# Fitting a minibinder to a strand edge and its neighbouring helices

The chemical problem at this site was that one small protein had to satisfy several kinds of surface at once. An exposed strand edge offered backbone hydrogen bonds, while the helices beside it mixed greasy side chains with charged ones, mostly acidic. The target was an antibiotic biosynthesis monooxygenase from Actinomycetota, and the design was a 68-residue minibinder.

Here is the target: MAVIAVGEMFGISGRREELTTLLERFERWATGEPGCRRYAFTAALADPSRFLLLSEWESQEALDAHYRSDAFADFQLSLDGLLARPSELTVYSLEGALRPVDTRPMDPRDAD

And here is the starting binder: HKKYSFEFLQDDAKFVKTFIRLEKGEGDADELIEKLLSILRVMNEDELDFVESAMGGELAKQLVDAVR

Predicted complex (target, then binder):
């Protein structure tokens, strides 16, 4: 069963380059992990100190192995002093097949 | 979905690295277990829930239960 993990981090003022260097290195490592389908850090357009992680994994077991890895622990230790506030992590488990999103404009009378 | 809030990521990282050493049989097991317990004692509930879930297994559950 696939899982999506979404992280949110805020970089400390004056150390953005250190943070982005670290994020880029870890992203490269993480995309090579067994069961990793996607691993990407992005910065918000309106607040370049706000970073989101979007990751997709083949299974919860693949995500758990990522969290148990030496590389993830080293990454977390390297974040010391680079973050301005507590980080957040949300894990979504996907059940069943994904359904295509219909992007056609909705007629209000069809919304029922 | 499960949501976790981490004040600082260092405690989780210290736990993981120490737990891996214990699993590999590196060093003194009693000393490693005491270190794991001391790390867990300073964690918040979200951090405890995270390490219990991510590590899995009976040992991690027993260690987390011991500090709750």

Every structure and binding outcome you will meet was computed, and none was measured.

In the starting model, the binder's opening strand paired with target L89 and V91. Its first helix lay across target A73, Q76 and L77, and its third helix met target Y67 and R68. Each round made one or more swaps in the binder and was judged against the incumbent, the best design so far.

## Round 1: K2R/E7N/A13L/K17R

Basically, K2R/E7N/A13L/K17R pushed predicted binding downward. Binder A13 had nestled against target A73, Q76 and L77, while binder K17 formed salt bridges with target D70 and D74. The variant could not be placed reliably, so there were no new contacts to read. Leucine may have crowded the alanine's niche, but any of the swaps could have been responsible.

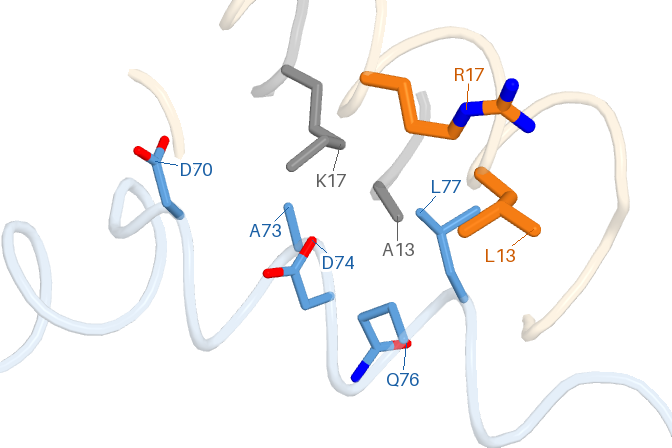
Binder K17R and A13L near target D70, A73, D74, Q76 and L77, with old side chains gray, new ones orange and target residues blue. The close-ups each come from a single predicted structure, whose polar contacts are dashed; the text follows the consensus of the predictions, so the two can differ.

## Round 2: H1F/K14E/F50W

For H1F/K14E/F50W, the computation gave weaker binding. Binder H1 had rested on target T90 and Y92, binder K14 had grazed target L77, and binder F50 had leaned on target Y67 and L89. No trustworthy arrangement emerged afterward. Perhaps tryptophan was too bulky, though it was not tested alone. The starting design stayed.

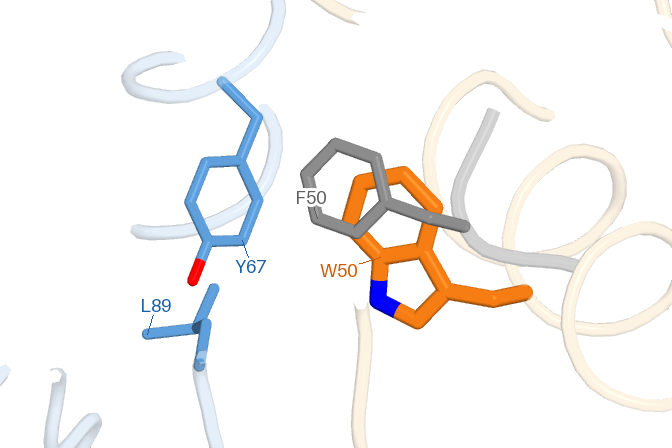
Binder F50W beside target Y67 and L89.

## Round 3: K2T

The K2T variant, modelled with the target, was seemingly a far stronger binder, and it became the incumbent. Threonine kept the backbone hydrogen bond that lysine had made to target V91. Elsewhere, binder K3 settled against target E88, and binder Q10 gained a hydrogen bond and packing with target Q76. Threonine branches close to the backbone and favors strands, so it plausibly steadied the pairing with the target's edge.

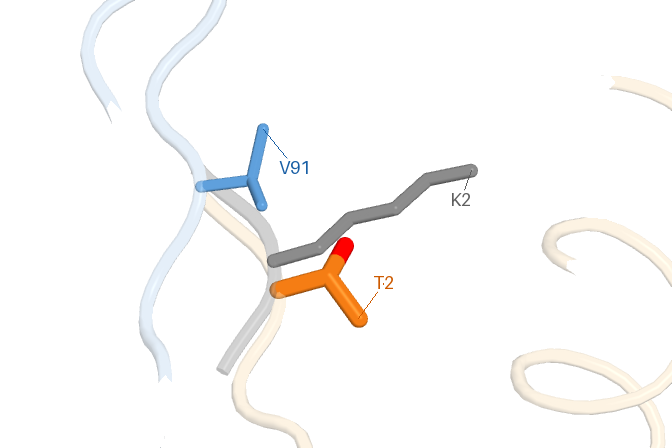
Binder K2T opposite target V91.

## Round 4: A54S

As for A54S, it made the binder hold the target about as well as before, by prediction. This third-helix position hydrogen-bonded to target R68 through its backbone, which serine did just as alanine had. The added hydroxyl apparently bought nothing, and the swap was left behind.

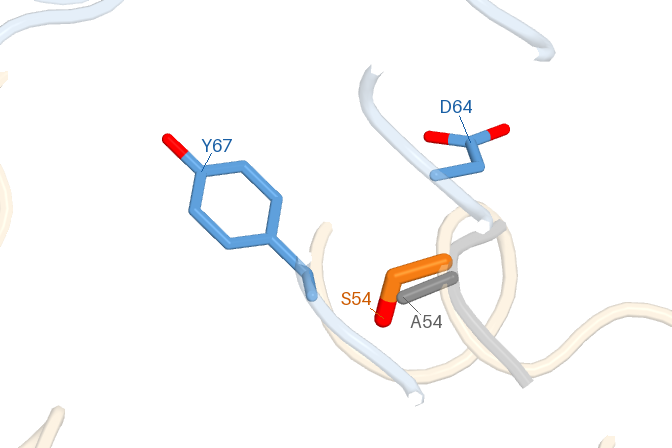
Binder A54S near target D64 and Y67.

## Round 5: F6E/A13W/I20N

Basically, F6E/A13W/I20N sent predicted binding steeply downward. In the incumbent, binder F6 lay against target L79, L83 and S87, binder A13 sat in its niche, and binder I20 touched target D70. The variant found no dependable placement. A charge among leucines and a large ring in an alanine's space were both plausible liabilities.

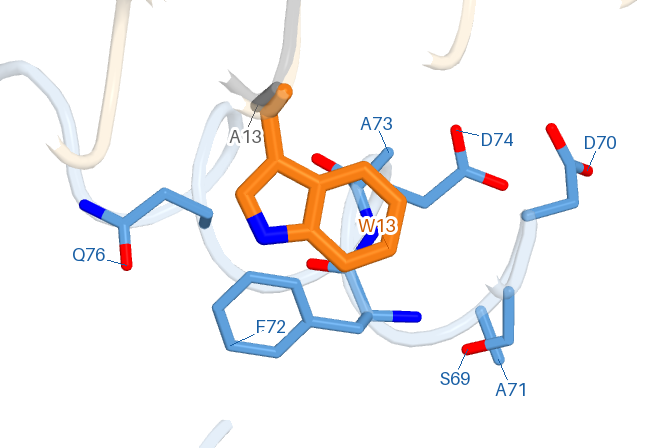
Binder A13W, with the variant overlaid on the earlier design's pose, near target residues including F72, A73 and Q76.

## Round 6: F6I/Q10G/V16L/K17L

Computed binding for F6I/Q10G/V16L/K17L was much weaker. Besides the ring of binder F6, this removed the amide bonding to target Q76 and the charge pairing with target D70 and D74. It also enlarged binder V16, which sat against target R68 and A73. With the new complex unresolved, the blame could not be divided.

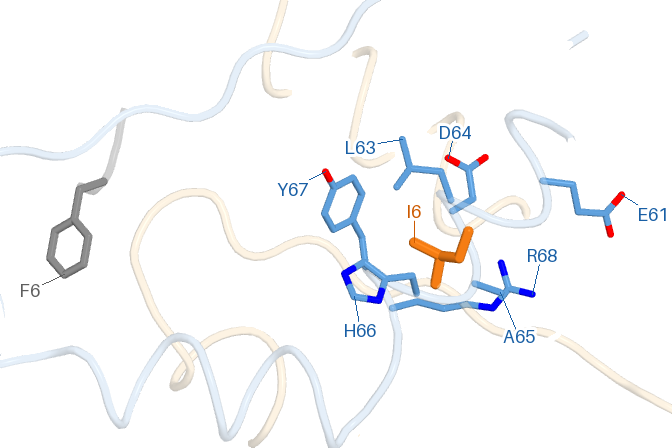
Binder F6I, with the variant overlaid on the earlier design's pose, shown with target E61 and L63 through R68.

## Round 7: K3I/F6K/A54S

Modelled in complex, K3I/F6K/A54S looked like a far weaker binder. Binder K3 had formed a salt bridge with target E88, which isoleucine cannot do, and F6K brought a charge to a position facing target leucines. The variant's position was too uncertain to inspect. Since A54S alone had been neutral, suspicion fell on the other two swaps.

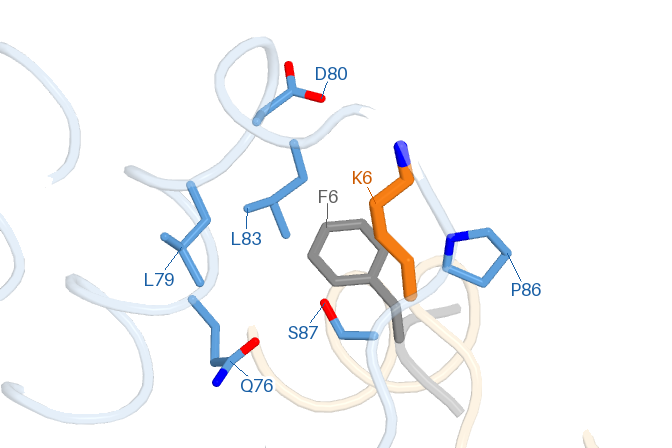
Binder F6K with target Q76, L79, D80, L83, P86 and S87.

## Round 8: H1R/I20L/F50I

The verdict on H1R/I20L/F50I was that it made the design bind much worse in the model. Binder R1 still lay on target T90 and Y92, and binder L20 still met target D70. Binder I50, however, lost the phenylalanine's contact with target Y67, and binder S53 lost its hydrogen bond to target D64. That suggested a loosened third helix, without isolating the cause.

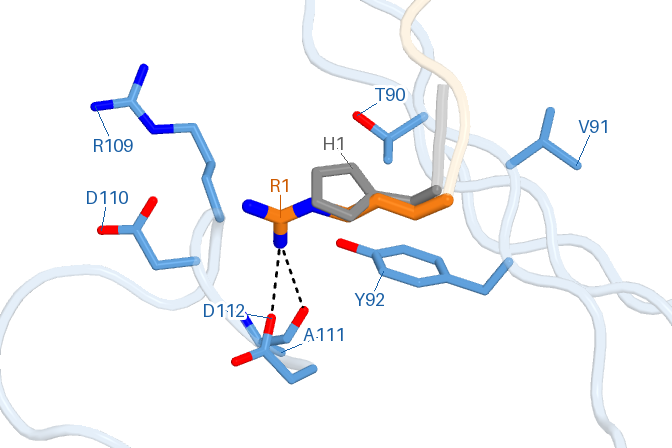
Binder H1R near target T90, V91 and Y92 and the target's tail, R109 through D112.

## Round 9: H1G/F6Y/L9F/A54V

In short, H1G/F6Y/L9F/A54V drove expected binding far down. Binder G1 let go of target T90 and Y92, and binder Y6 only brushed target S87. Binder F9 had no lasting contact, where leucine had reached target Q76 and L89. Binder V54 did add packing against target Y67 and R68, but the losses near the start of the chain apparently outweighed it.

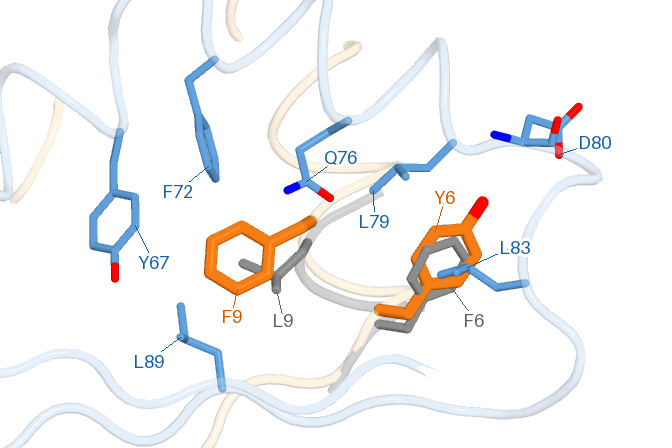
Binder F6Y and L9F among target residues including F72, Q76, L79, L83 and L89.

## Round 10: F6I/A13G/I20M

The calculation for F6I/A13G/I20M returned far weaker binding. All three first-helix positions had touched the target, and the variant gave no reliable complex. Glycine removed the methyl facing target A73, Q76 and L77 and tends to loosen helices, while losing the ring of binder F6 may also have hurt. The incumbent still carried only K2T.

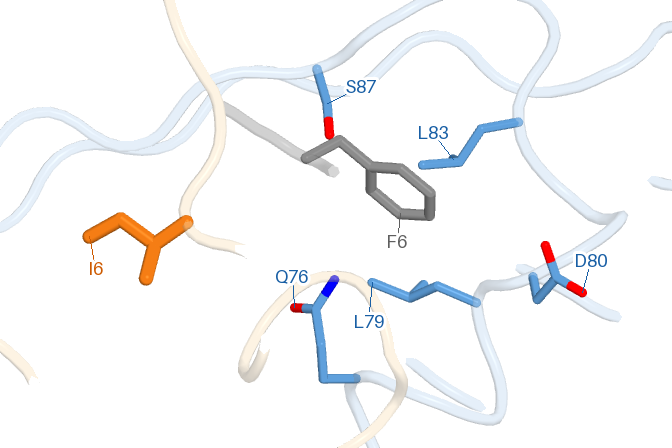
Binder F6I, with the variant overlaid on the earlier design's pose, near target Q76, L79, D80, L83 and S87.

## Round 11: F6Y/D30E/S53R/A54V

The F6Y/D30E/S53R/A54V variant, modelled on the target, appeared to be a stronger binder, and all four swaps were kept. Where serine had hydrogen-bonded to target D64, binder R53 formed a salt bridge and also reached target Q60. Binder V54 kept its backbone bond and filled in against target D64, Y67 and R68. Binder Y6 held target L83 and S87, while binder E30, like the aspartate before it, made no lasting contact.

A better-seated third helix was the likeliest explanation. Notice that F6Y and A54V had also appeared in round 9, so a losing combination need not condemn each of its members.

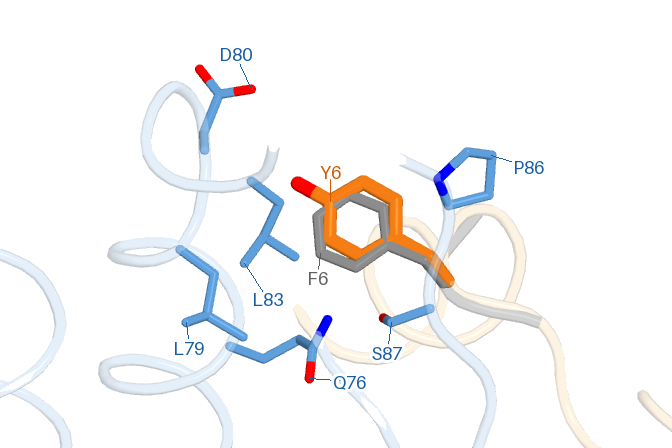
Binder F6Y with target Q76, L79, D80, L83, P86 and S87.

## Round 12: Y6L

As for Y6L, it was predicted to make the design bind far worse. Leucine retained the contacts with target L83 and S87, including the backbone bond, so the local picture did not explain the drop. Farther along, binder Q10 lost target L77 and binder A13 lost target Q76. The aromatic ring may therefore have helped position the whole helix, and tyrosine stayed.

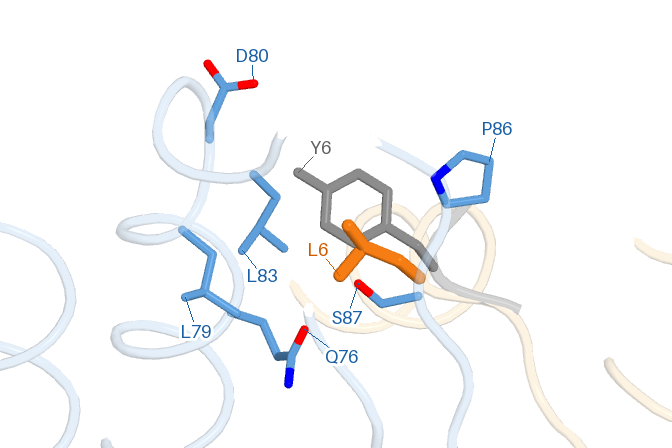
Binder Y6L with target Q76, L79, D80, L83, P86 and S87.

## Round 13: H1P/D12H/I20K

Basically, H1P/D12H/I20K pushed predicted binding upward, giving a new incumbent. Binder P1 preserved the packing with target T90 and Y92. Binder D12 had only skimmed target Y67, whereas histidine hydrogen-bonded to that residue's backbone. Binder K20 stayed against target D70 and added a hydrogen bond to the backbone of target R68. These bonds, and a more positive helix facing an acidic surface, probably helped, though no swap was tested alone.

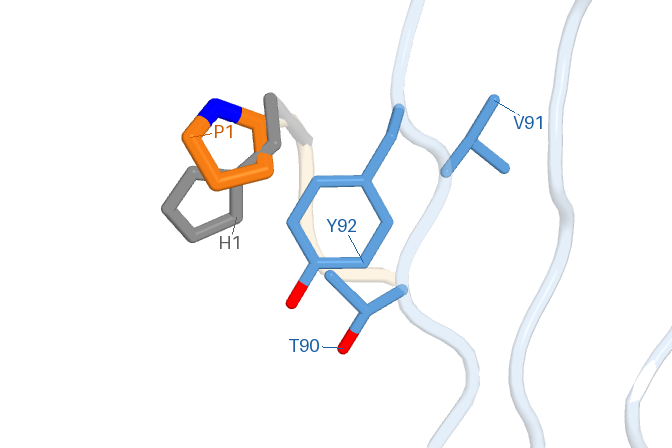
Binder H1P beside target T90, V91 and Y92.

## Round 14: S5R/L9T/K20A/R53L

For S5R/L9T/K20A/R53L, computed binding was much weaker. The binder shifted, and its strand slipped register: binder Y4 took over target V91, and binder T2 moved to target S93. Binder R5 gained a salt bridge with target E88, but binder T9 left target Q76 and L89 for P86. Binder A20 fell out of contact, and binder L53 lost the salt bridge to target D64. The new ion pair evidently could not make up for all this.

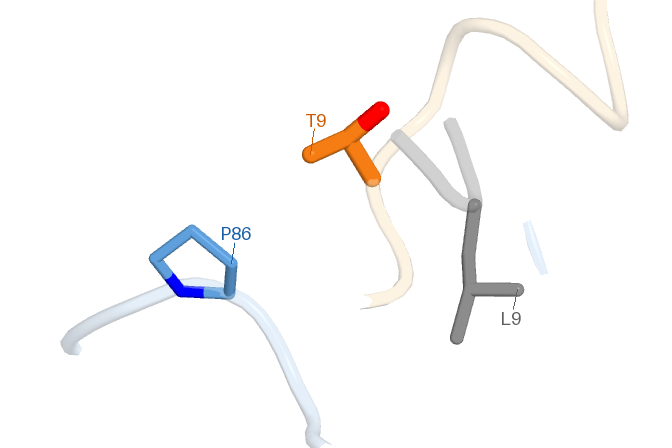
Binder L9T near target P86, with the old binder overlaid on the new pose.

## Round 15: F50M

The F50M variant, modelled with the target, seemed about the same as a binder. Methionine kept the contact with target Y67, although binder P1 lost target T90 and binder K3 lost its salt bridge to target E88. A flexible nonpolar chain could apparently stand in for the ring, reaching where isoleucine had not in round 8. The incumbent kept F50.

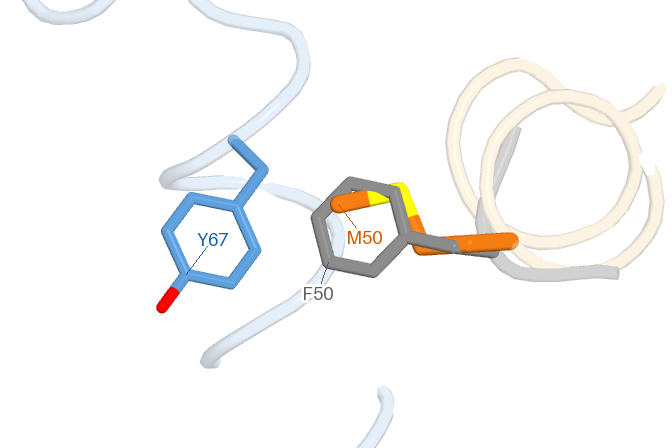
Binder F50M against target Y67.

## Round 16: E7F/K17D/F50M

The prediction for E7F/K17D/F50M was that it made the design bind much worse. Binder F7 turned a glancing contact with target P86 into packing, and binder M50 still met target Y67. Binder D17, though, lost the lysine's salt bridges to target D70 and D74, and binder Y6 lost its packing with target L83 and S87. With F50M neutral alone, charge repulsion from K17D was the natural suspect, although E7F was not cleared.

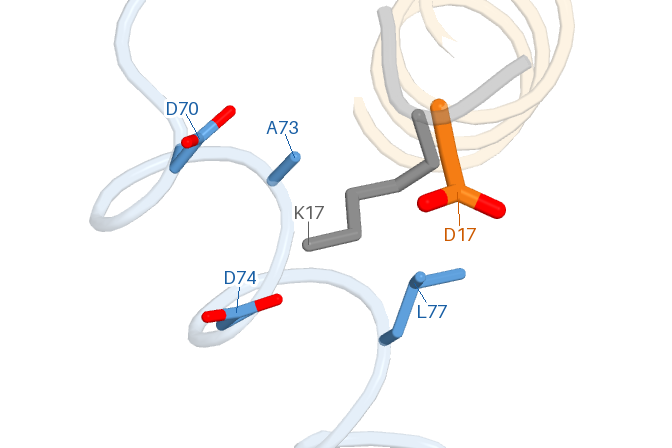
Binder K17D facing target D70, A73, D74 and L77.

## The design and its target

The best design overall came from round 13. It carried H1P/T2-strand changes at its start and helix changes beyond, in full H1P/K2T/F6Y/D12H/I20K/D30E/S53R/A54V. It was predicted to bind far better than the starting design, with a confidently modelled interface.

Here is its sequence: PTKYSYEFLQDHAKFVKTFKRLEKGEGDAEELIEKLLSILRVMNEDELDFVERVMGGELAKQLVDAVR

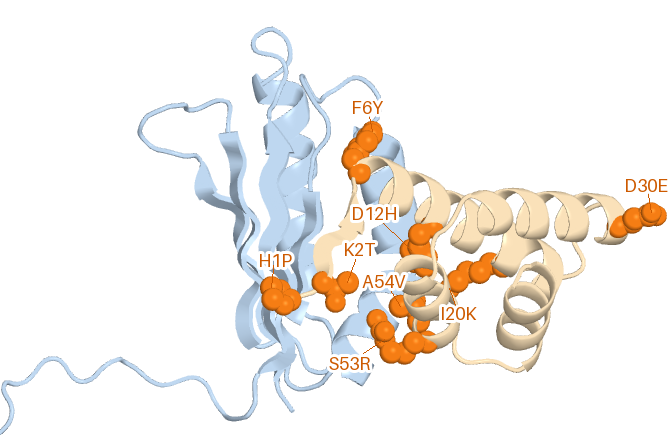
The whole final complex, with the target pale blue, the binder pale orange and the side chains that differ from the start as orange spheres.

So what did this target want? The predictions favored a binder strand paired in register with target L89 and V91, with threonine at binder position 2, the only single swap to give a gain. Binder K3 and Y4 added side-chain contacts along that edge.

On the binder's first helix, they favored an aromatic ring at position 6, near target L83 and S87, where even leucine fell far short. The remaining evidence came from combined swaps and was less certain. It pointed to leucine at 9, glutamine at 10, small residues at 13 and 16, hydrogen-bond donors at 12 and 20, and lysine at 17 facing target D70 and D74.

On the binder's third helix, they favored phenylalanine or methionine at 50 to reach target Y67, and arginine at 53 together with valine at 54 around target D64 and R68.

The things to avoid, as far as these predictions went, were charged or aliphatic side chains at binder position 6, bulk or glycine at 13, and stripping the positive charges that faced the target's aspartates.